Mutating an antibody Fv against the flagellar protein FliT

A histidine on a loop stood out in the binding site on FliT from Opitutae, because every other residue of the site lay in a helix. What is described here as an effect on binding was predicted by computation, as were the structures, and nothing was measured.

Target sequence, possibly one domain of the protein: MSASKFSRFLEFLELHENLLHAETQAIAAKHLDTIESLIEAKQENLNFLLEAKEELKSNPRDDQRADELIEKILELQDRNTKSFSKLYQDKALEKKGRGREQLSQDKRLKRAYLG

Starting Fv: VH: QVQLVQSGAEVKKPGSSVKVSCKASGGSFSDDIFSWVRQAPGQGLEWMGWILLSVGHSNYAQKFQGRVIITADESSNTAYMELNSLKSEDTAVYYCAKGPLGDSKKKKKGSDENREIWGQGTMVTVSS VL: DIVLTQTPLSLPVSLGDQASISCRSSQSLLYGKGKTFLHWYLQKPGQSPKLLIYKVSNRASGVPDRFSGSGSGTDFTLKISRVEAEDLGVYFCSQGLPLTPMTFGAGTKLELK

This is the structural model for those sequences.
């Protein structure tokens, strides 16, 4: 029972890492639609992680594999946030000639990523 | 209308490689996932891996890790699956399937029900 | 890994019969906020699989309302209220979150008596 619940928690951590790698590539490619979809997928997976964590009896940081995954996830998230901030600032410098729909997407992405 | 058209049947010898193509037409691919699934004669379906077409990010089933390479060419809307070191057990129909990465924000009327599309399949026969 | 077990493996019917196919998961498929990524496919002879039901009970576009899905947790059912000739073929259940490995049941062959 608890081993099964911990294994499920690890699966969601591994998924989150995979989503962050895909996001890194999408930011580098400046693929705004893909970035928005990945942000939604990450948010959904965080809900799964939170539920699975609530079912654990111990701190997941006590497990070496889980601790390493969490640290990697935090590092990837920080790196992606910095890369996205640069992309957003570069888009802000290109505001002239941009359509209303693209500016609306920029605002959605800013709220989702930067708060 | 969205269609996936796969390359034709192949007969291969053990130890060789096969590369199957899956060309998509009639749609946007910016956040689509292409999956590869095979079906051995008289058996069920086995997932092999996926690729996020827009950025070329892929992931493989552990059974195929090291033997399968899934790639994409966004300019031609084509995904590829290459399976190396073929064995007789690899004899199967290989399918590609396309679906969206997310499910809500780009929804068109009726699009969720029709967003998963399968190719016609490619028979790969491995025999000595 | 998650294993999906379908019963029966072969289901002989007469046209007009009611049909019921079971899919049991080795682990609960109930995720946060009640989400369950359990799907049903029909593979007609000589064709590729086609999505019938997604997320337990939602019919894909063009799927007649004689098809229904139900279940929760580990036990799921596909029902056909009145079998027609076009319904013959092999039915698969599958599970998988987006971007995770998919798994499939072994299939149930719906065939004439």
């Amino acid at each position: 029972m608890s081993a099964s619940k911990f294994s499920r928690f690890l699966e969601f951590l591994e998924l989150h890492e995979n989503l962050l790698h895909a996001e890194t590539q999408a930011i580098a490619a400046k693929h705004l639609d893909t970035i928005e979809s990945l942000i939604e997928a990450k948010q959904e997976n965080l809900n799964f992680l939170l539920e699975a964590k609530e079912e654990l009896k111990s701190n997941p940081r006590d497990d070496q594999r889980a601790d390493e995954l969490i640290e990697k996830i935090l590092e990837l998230q920080d790196r992606n946030t910095k890369s996205f901030s640069k992309l957003y600032q570069d888009k802000a410098l290109e505001k002239k000639g941009r359509g209303r729909e693209q500016l609306s997407q920029d605002k959605r992405l800013k709220r989702a990523y930067l708060g | 209308q969205v269609q996936l058209v796969q390359s034709g049947a192949e007969v291969k010898k053990p130890g060789s490689s096969v590369k199957v193509s899956c060309k998509a037409s009639g749609g946007s691919f910016s956040d689509d996932i292409f999956s590869w699934v095979r079906q051995a004669p008289g058996q069920g379906l086995e997932w092999m891996g996926w690729i996020l077409l827009s950025v070329g990010h892929s992931n493989y089933a552990q059974k195929f890790q090291g033997r399968v390479i899934i790639t994409a060419d966004e300019s031609s809307n084509t995904a590829y699956m290459e399976l190396n070191s073929l064995k007789s057990e690899d004899t199967a129909v290989y399918y590609c399937a396309k679906g969206p990465l997310g499910d809500s924000k780009k929804k068109k009327k009726g699009s969720d029900e029709n967003r998963e599309i399968w190719g016609q399949g490619t028979m790969v026969t491995v025999s000595s | 890994d998650i294993v999906l077990t379908q019963t029966p493996l072969s289901l002989p019917v007469s046209l007009g019969d009611q049909a019921s196919i079971s899919c049991r998961s080795s682990q609960s498929l109930l995720y946060g906020k009640g989400k369950t990524f359990l799907h049903w496919y029909l593979q007609k002879p000589g064709q590729s699989p086609k999505l019938l039901i997604y997320k337990v009970s939602n019919r894909a576009s063009g799927v007649p309302d004689r098809f229904s899905g139900s279940g929760s947790g580990t036990d799921f059912t596909l029902k056909i209220s009145r079998v027609e000739a076009e319904d013959l073929g092999v039915y698969f259940c599958s599970q998988g979150l987006p971007l995770t490995p998919m798994t499939f049941g072994a299939g149930t062959k719906l065939e004439l008596k």

Numbering runs sequentially along each chain, without an antibody numbering scheme. Antibody residues are marked VH or VL, and the rest belong to the target.

At the start, VH lay against the stretch from target Asn18 to Leu38, which included the loop histidine, His31. VL met target Phe12, Leu15, Leu19 and Phe48, and formed a salt bridge to Glu44. A script chose the mutations, and each variant was compared with the template, meaning the best design up to that point.

1. VH Val55 to Ile, in CDR-H2, left predicted affinity about the same. Valine had rested against target Gln25 and Ala26, and isoleucine kept those contacts while also reaching Ala22 and Thr34. The extra carbon seemed to fit without adding anything useful, so the template kept valine.

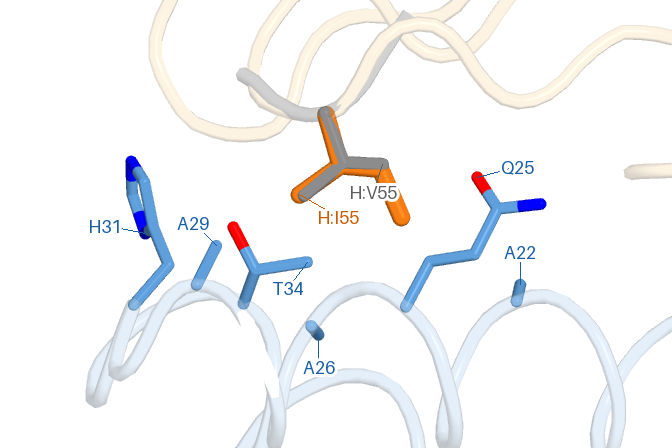
VH Val55 to Ile near target Ala22, Gln25, Ala26 and Thr34, with the old side chain in gray, the new one in orange and target residues in blue. Only one of the repeated predictions is pictured each time, with dashes for its possible hydrogen bonds; the text follows the consensus of the predictions, so the two can differ.

2. VH His57 to Tyr, also in CDR-H2, was expected to enhance affinity. Histidine had hydrogen-bonded to target Asn18 and Gln25 while lying against Ala22 and Gln25. Tyrosine gave up the bond to Gln25 but kept the one to Asn18, and its ring covered Asn18, His21, Ala22 and Gln25. Broader coverage of the helix probably outweighed the lost bond. Elsewhere, the VL Ser28 backbone gained a hydrogen bond to target Arg8, and the VL Gly32 backbone lost one to Glu51. This variant became the template.

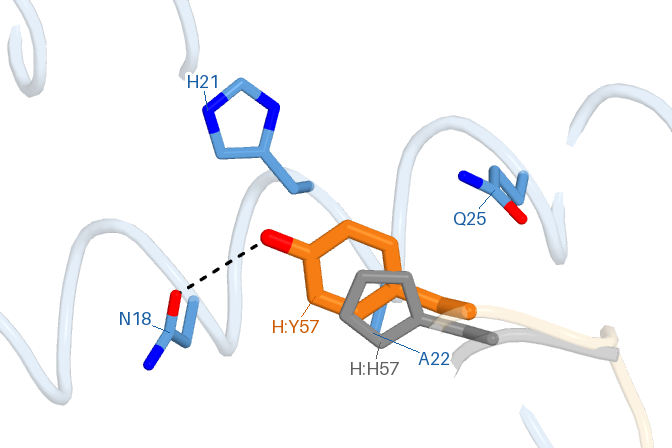
VH His57 to Tyr beside target Asn18, His21, Ala22 and Gln25.

3. VL Leu99 to Gly, in CDR-L3, weakened the modelled interaction. Leucine had pressed against target Leu19 and made a backbone hydrogen bond to Asn18. Glycine did neither, only grazing Leu15, and the Fv shifted on the target. Since glycine can make the same backbone bond in principle, the leucine side chain may have been holding the loop in place for it.

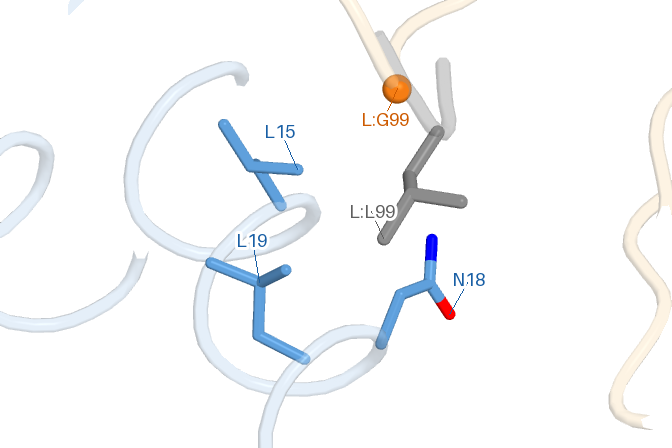
VL Leu99 to Gly with target Leu15, Asn18 and Leu19.

4. VH Val55 to Glu had a strongly negative predicted effect. Where valine had sat against target Gln25 and Ala26, glutamate gave no reliable binding arrangement, leaving no new contacts to inspect. A plausible cause was the cost of stripping water from a carboxylate next to uncharged residues.

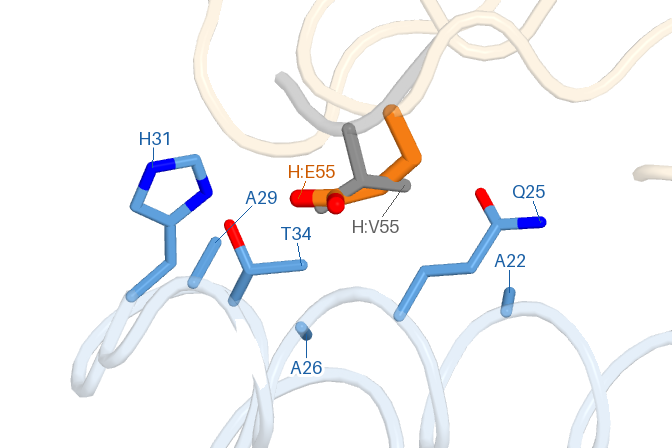
VH Val55 to Glu near target Ala22, Gln25, Ala26, His31 and Thr34.

5. VL Tyr31 to Gly, in CDR-L1, was expected to give a weaker binder. The tyrosine ring had lain against target Phe12 and Phe48, whereas glycine merely brushed Phe48 and Glu51. A new hydrogen bond from VH Asn59 to target Asn18 did not make up the difference. Removing the ring likely left the hydrophobic phenylalanines poorly covered.

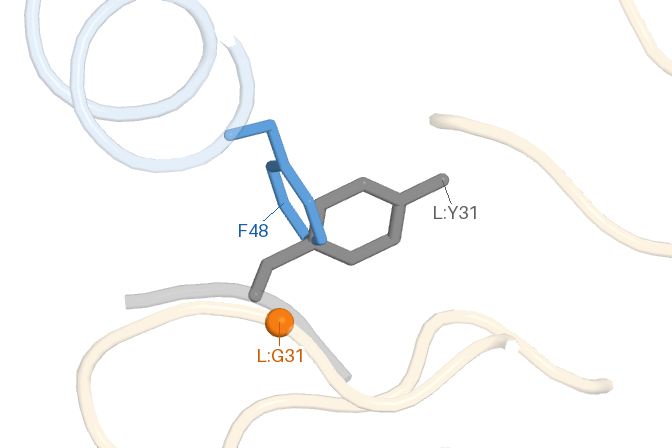
VL Tyr31 to Gly near target Phe48, with the old binder laid onto the new pose.

6. VH Val55 to Ser underperformed in silico. Serine still met target Gln25 and Ala26, and the other changes looked harmless or helpful: VH Ser54 gained contact with target His31, VL Tyr31 reached Leu15, and VH Asp103 was no longer close to the like-charged Glu44. The contacts therefore did not explain the decline, although a small polar side chain may bury less favorably here than valine.

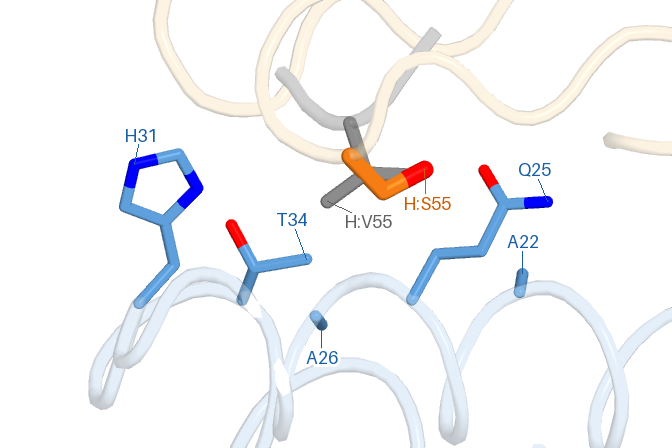
VH Val55 to Ser among target Ala22, Gln25, Ala26, His31 and Thr34.

7. VL Leu99 to Lys was expected to reduce affinity sharply. Leucine's contact with target Leu19 and its backbone bond to Asn18 gave way to a complex that could not be modelled with confidence. The target had glutamates nearby, but this position faced a leucine. Together with the glycine result, that suggested a need for nonpolar bulk, which a long chain ending in a charge did not meet.

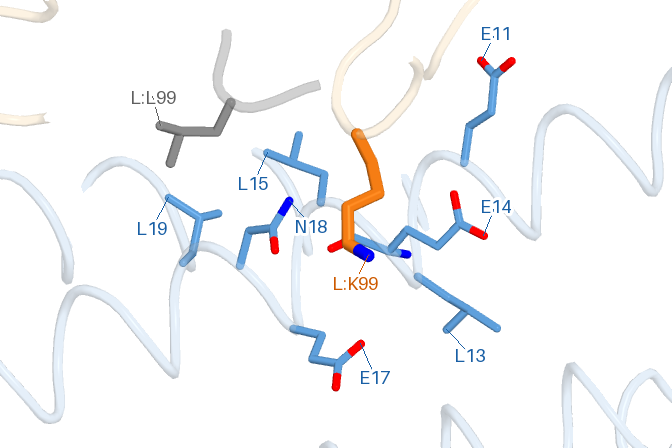
VL Leu99 to Lys laid onto the earlier design's pose, near target Glu14, Leu15, Asn18 and Leu19.

8. VH Val55 to Asp made the modelled interaction much weaker. As with glutamate, no dependable pose replaced the one in which valine met target Gln25 and Ala26. Aspartate is close to valine in size, so charge was a likelier problem than length.

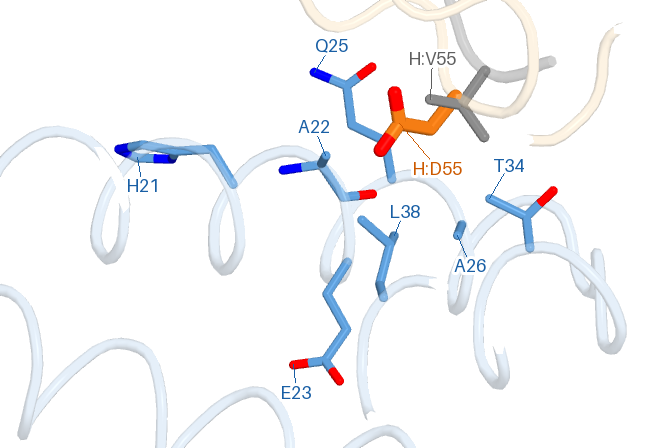
VH Val55 to Asp laid onto the earlier design's pose, near target Ala22, Glu23, Gln25 and Ala26.

9. VH Gly102 to Thr, in CDR-H3, outperformed the template in silico. Glycine had made no consistent contact, and threonine lightly touched target Ser37 and Ala41, while the VL Ser28 backbone bond to Arg8 disappeared. Such light contact hardly explained the gain on its own. Threonine may have filled a small gap, or its branched side chain may have stiffened the loop. It was carried forward alongside VH Tyr57.

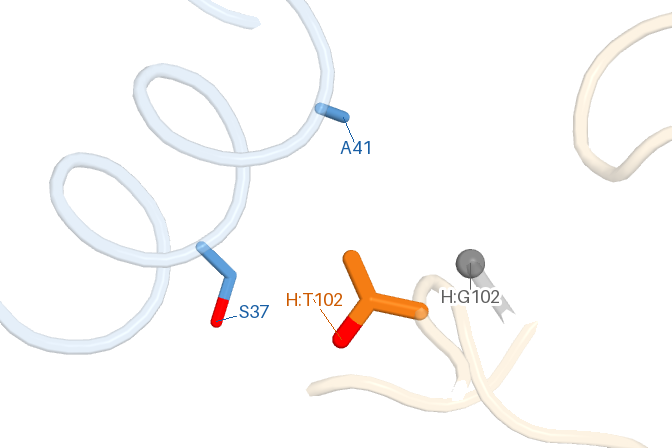
VH Gly102 to Thr beside target Ser37 and Ala41.

10. VH Val55 to Leu had a negative predicted effect. Leucine added target Ala22 and Thr34 to valine's contacts with Gln25 and Ala26, and VL Lys35 gained contact with Glu44. Isoleucine had reached the same target residues without a penalty, albeit on an earlier template, so the contacts did not account for this result. Shape was one possibility, because valine and isoleucine branch at the beta carbon and leucine branches farther out.

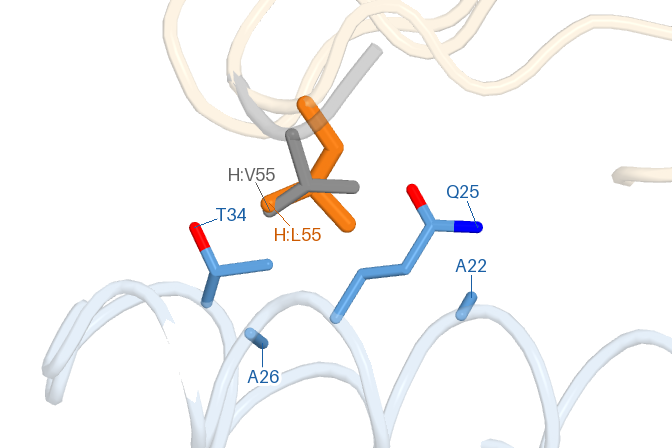
VH Val55 to Leu with target Ala22, Gln25, Ala26 and Thr34.

11. VL Ser28 to Thr, in CDR-L1, made no clear difference to the modelled interaction. Both residues only skimmed target Arg8, though the VH Ser30 backbone picked up a hydrogen bond to Thr34. The added methyl group apparently had little to touch at this edge of the interface, and serine stayed.

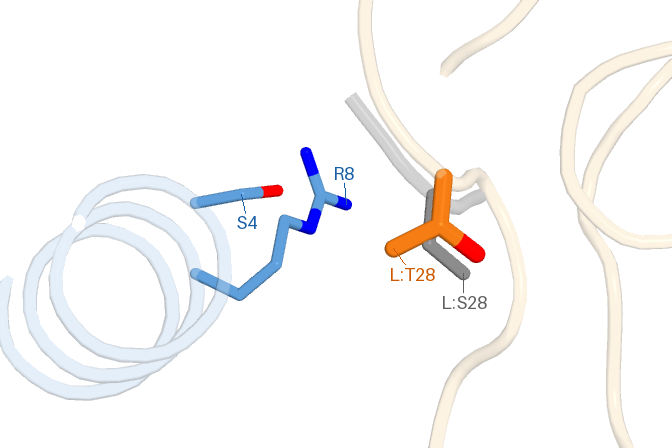
VL Ser28 to Thr near target Ser4 and Arg8.

12. VH Leu101 to Ile, in CDR-H3, was expected to reduce affinity. Both isomers sat against target Ser37 and Leu38, but the variant lost a hydrogen bond from VH Asp31 to Thr34. Moving the branch toward the backbone may have disturbed the fit along this helix, even with size and hydrophobicity preserved.

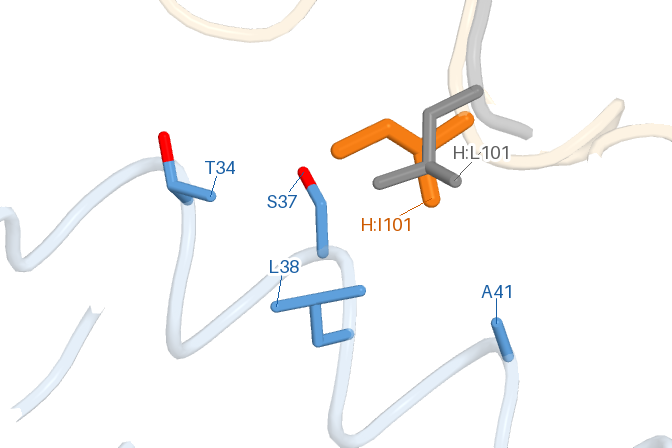
VH Leu101 to Ile with target Thr34, Ser37, Leu38 and Ala41.

13. VH Tyr57 to Glu was expected to yield a far weaker binder. Tyrosine had bonded to target Asn18 and spread over Asn18, His21, Ala22 and Gln25, while the glutamate variant could not be placed reliably. Histidine and tyrosine had both offered a ring with a hydrogen-bonding group. Glutamate lacked that flat surface and brought a charge, and either could have been responsible.

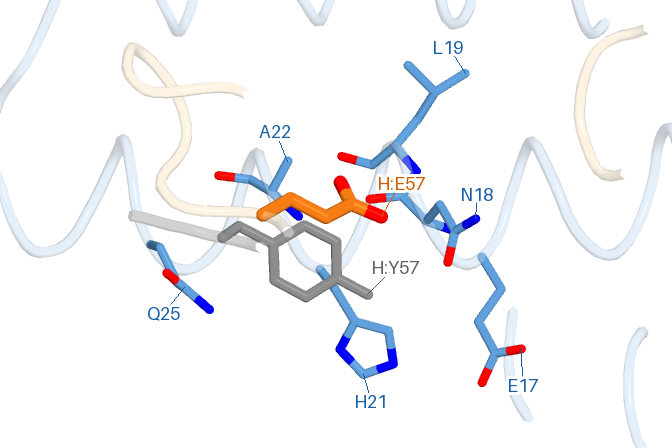
VH Tyr57 to Glu laid onto the earlier design's pose, near target Glu17, Asn18, His21, Ala22 and Gln25.

14. With VH Gly56 to Gln, in CDR-H2, the modelled interaction got weaker. Glycine had just brushed target Gln25, and glutamine found no lasting partner. The neighboring VH Tyr57 lost its contact with Gln25, although the VL Ser28 backbone bond to Arg8 returned. Glycine may have allowed a turn that positioned the tyrosine.

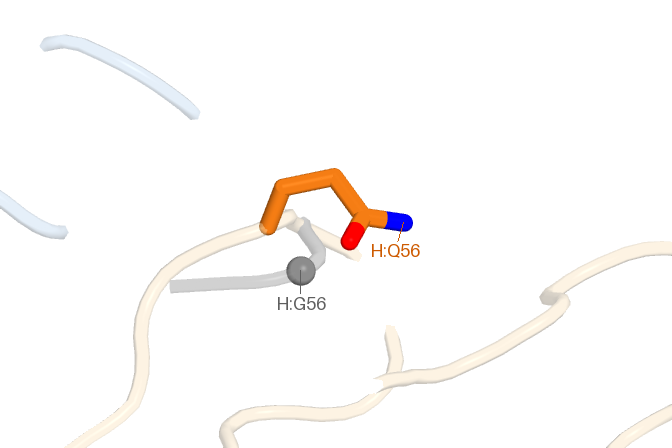
VH Gly56 to Gln, with no target residue close enough to be drawn.

15. VH Leu52 to Glu, in CDR-H2, underperformed badly in silico. Leucine had made only glancing contact with target Ala22 and Thr34, yet the variant gave no trustworthy complex. So little direct contact could not explain so large a drop. Leucine may have supported the loop, or the carboxylate may have been too enclosed between Fv and target.

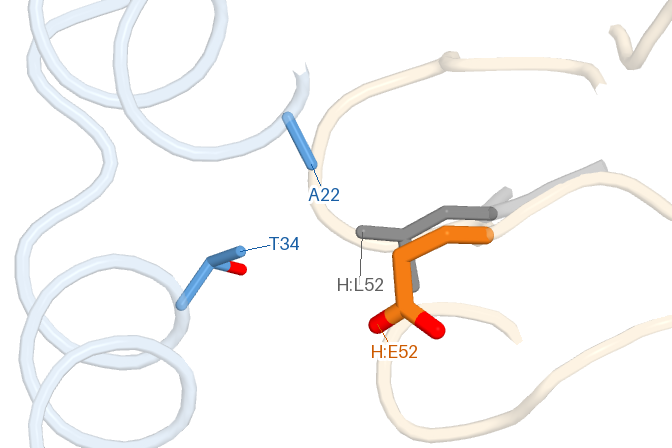
VH Leu52 to Glu laid onto the earlier design's pose, near target Ala22 and Thr34.

16. VH Ser30 to Thr, in CDR-H1, had an essentially neutral predicted effect. Serine had grazed target His31 and Thr34, and threonine grazed only Thr34. Neither side chain appeared to contribute much, and the template was unchanged.

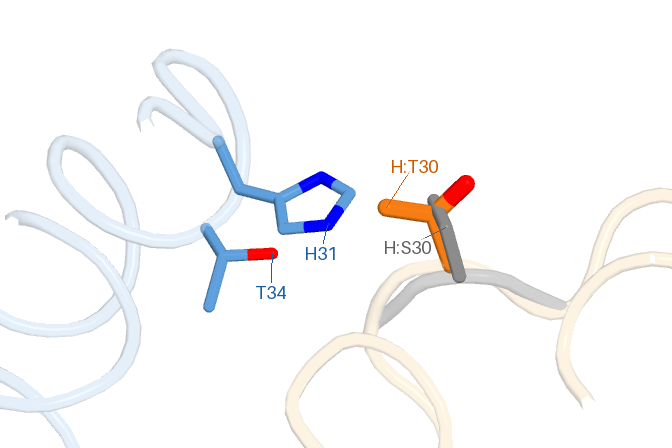
VH Ser30 to Thr near target His31 and Thr34.

17. VL Thr100 to Met, in CDR-L3, was expected to enhance affinity greatly. Threonine had rested on target Leu15 alone, whereas methionine extended across Glu11, Glu14 and Leu15. VL Tyr31 also gained contact with target Leu15 and Asn45, and VL Leu97 with Leu15. The long, flexible side chain probably covered the nonpolar stems of the glutamates and helped close a hydrophobic cluster around Leu15. This variant became the template.

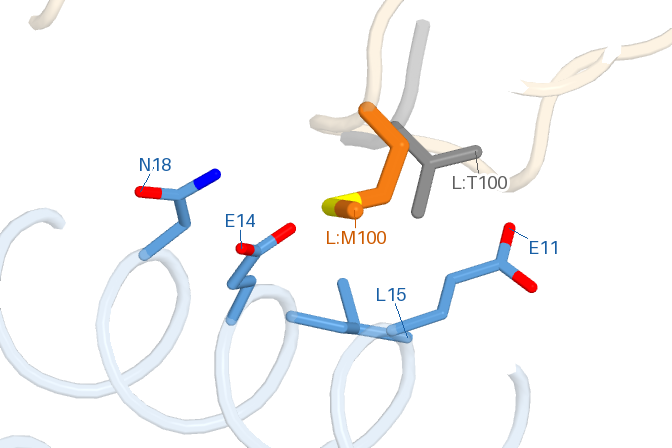
VL Thr100 to Met with target Glu11, Glu14, Leu15 and Asn18.

The best design overall combined VH His57 to Tyr, VH Gly102 to Thr and VL Thr100 to Met. It was predicted to be a much stronger binder than the starting Fv, and its interface was modelled with confidence.

Final Fv: VH: QVQLVQSGAEVKKPGSSVKVSCKASGGSFSDDIFSWVRQAPGQGLEWMGWILLSVGYSNYAQKFQGRVIITADESSNTAYMELNSLKSEDTAVYYCAKGPLTDSKKKKKGSDENREIWGQGTMVTVSS VL: DIVLTQTPLSLPVSLGDQASISCRSSQSLLYGKGKTFLHWYLQKPGQSPKLLIYKVSNRASGVPDRFSGSGSGTDFTLKISRVEAEDLGVYFCSQGLPLMPMTFGAGTKLELK

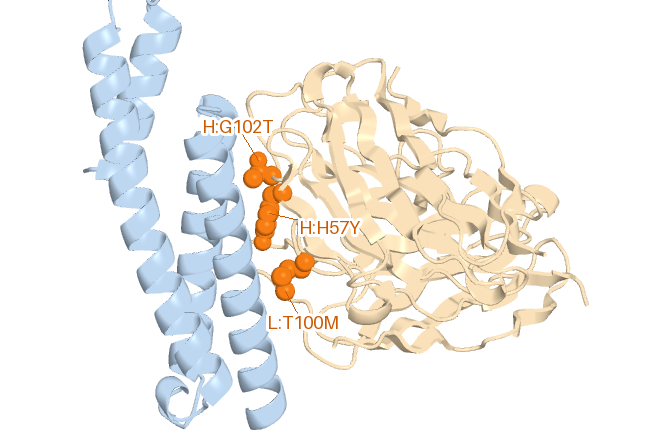
The whole final complex, with the target in pale blue, the binder in pale orange and the side chains that differ from the start as orange spheres.

For this target, the predictions favored hydrophobic coverage of Phe12, Leu15, Leu19 and Phe48 by an aromatic ring at VL 31, leucine at VL 99 and a long nonpolar side chain at VL 100, supported by VL Leu97. On VH, they favored tyrosine at 57 over target Asn18, His21 and Ala22, and a beta-branched hydrophobic residue at 55 against Gln25 and Ala26. They also preferred leucine at VH 52 and 101, glycine at VH 56, and threonine at VH 102 beside target Ser37.

Polar contacts surrounded these, including VH Asp31 with target Thr34 and Ser37, VH Glu74 with His31, VH Lys106 with Asp33 and VL Lys35 with Glu44, though none of those antibody residues was mutated to test its worth. Exchanging serine for threonine at VH 30 or VL 28 mattered little.

The predictions argued most strongly against acidic residues at VH 52, 55 and 57 and lysine at VL 99. They also disfavored cutting VL 31 or 99 back to glycine, and assuming that one aliphatic side chain could stand in for another at VH 55 or 101.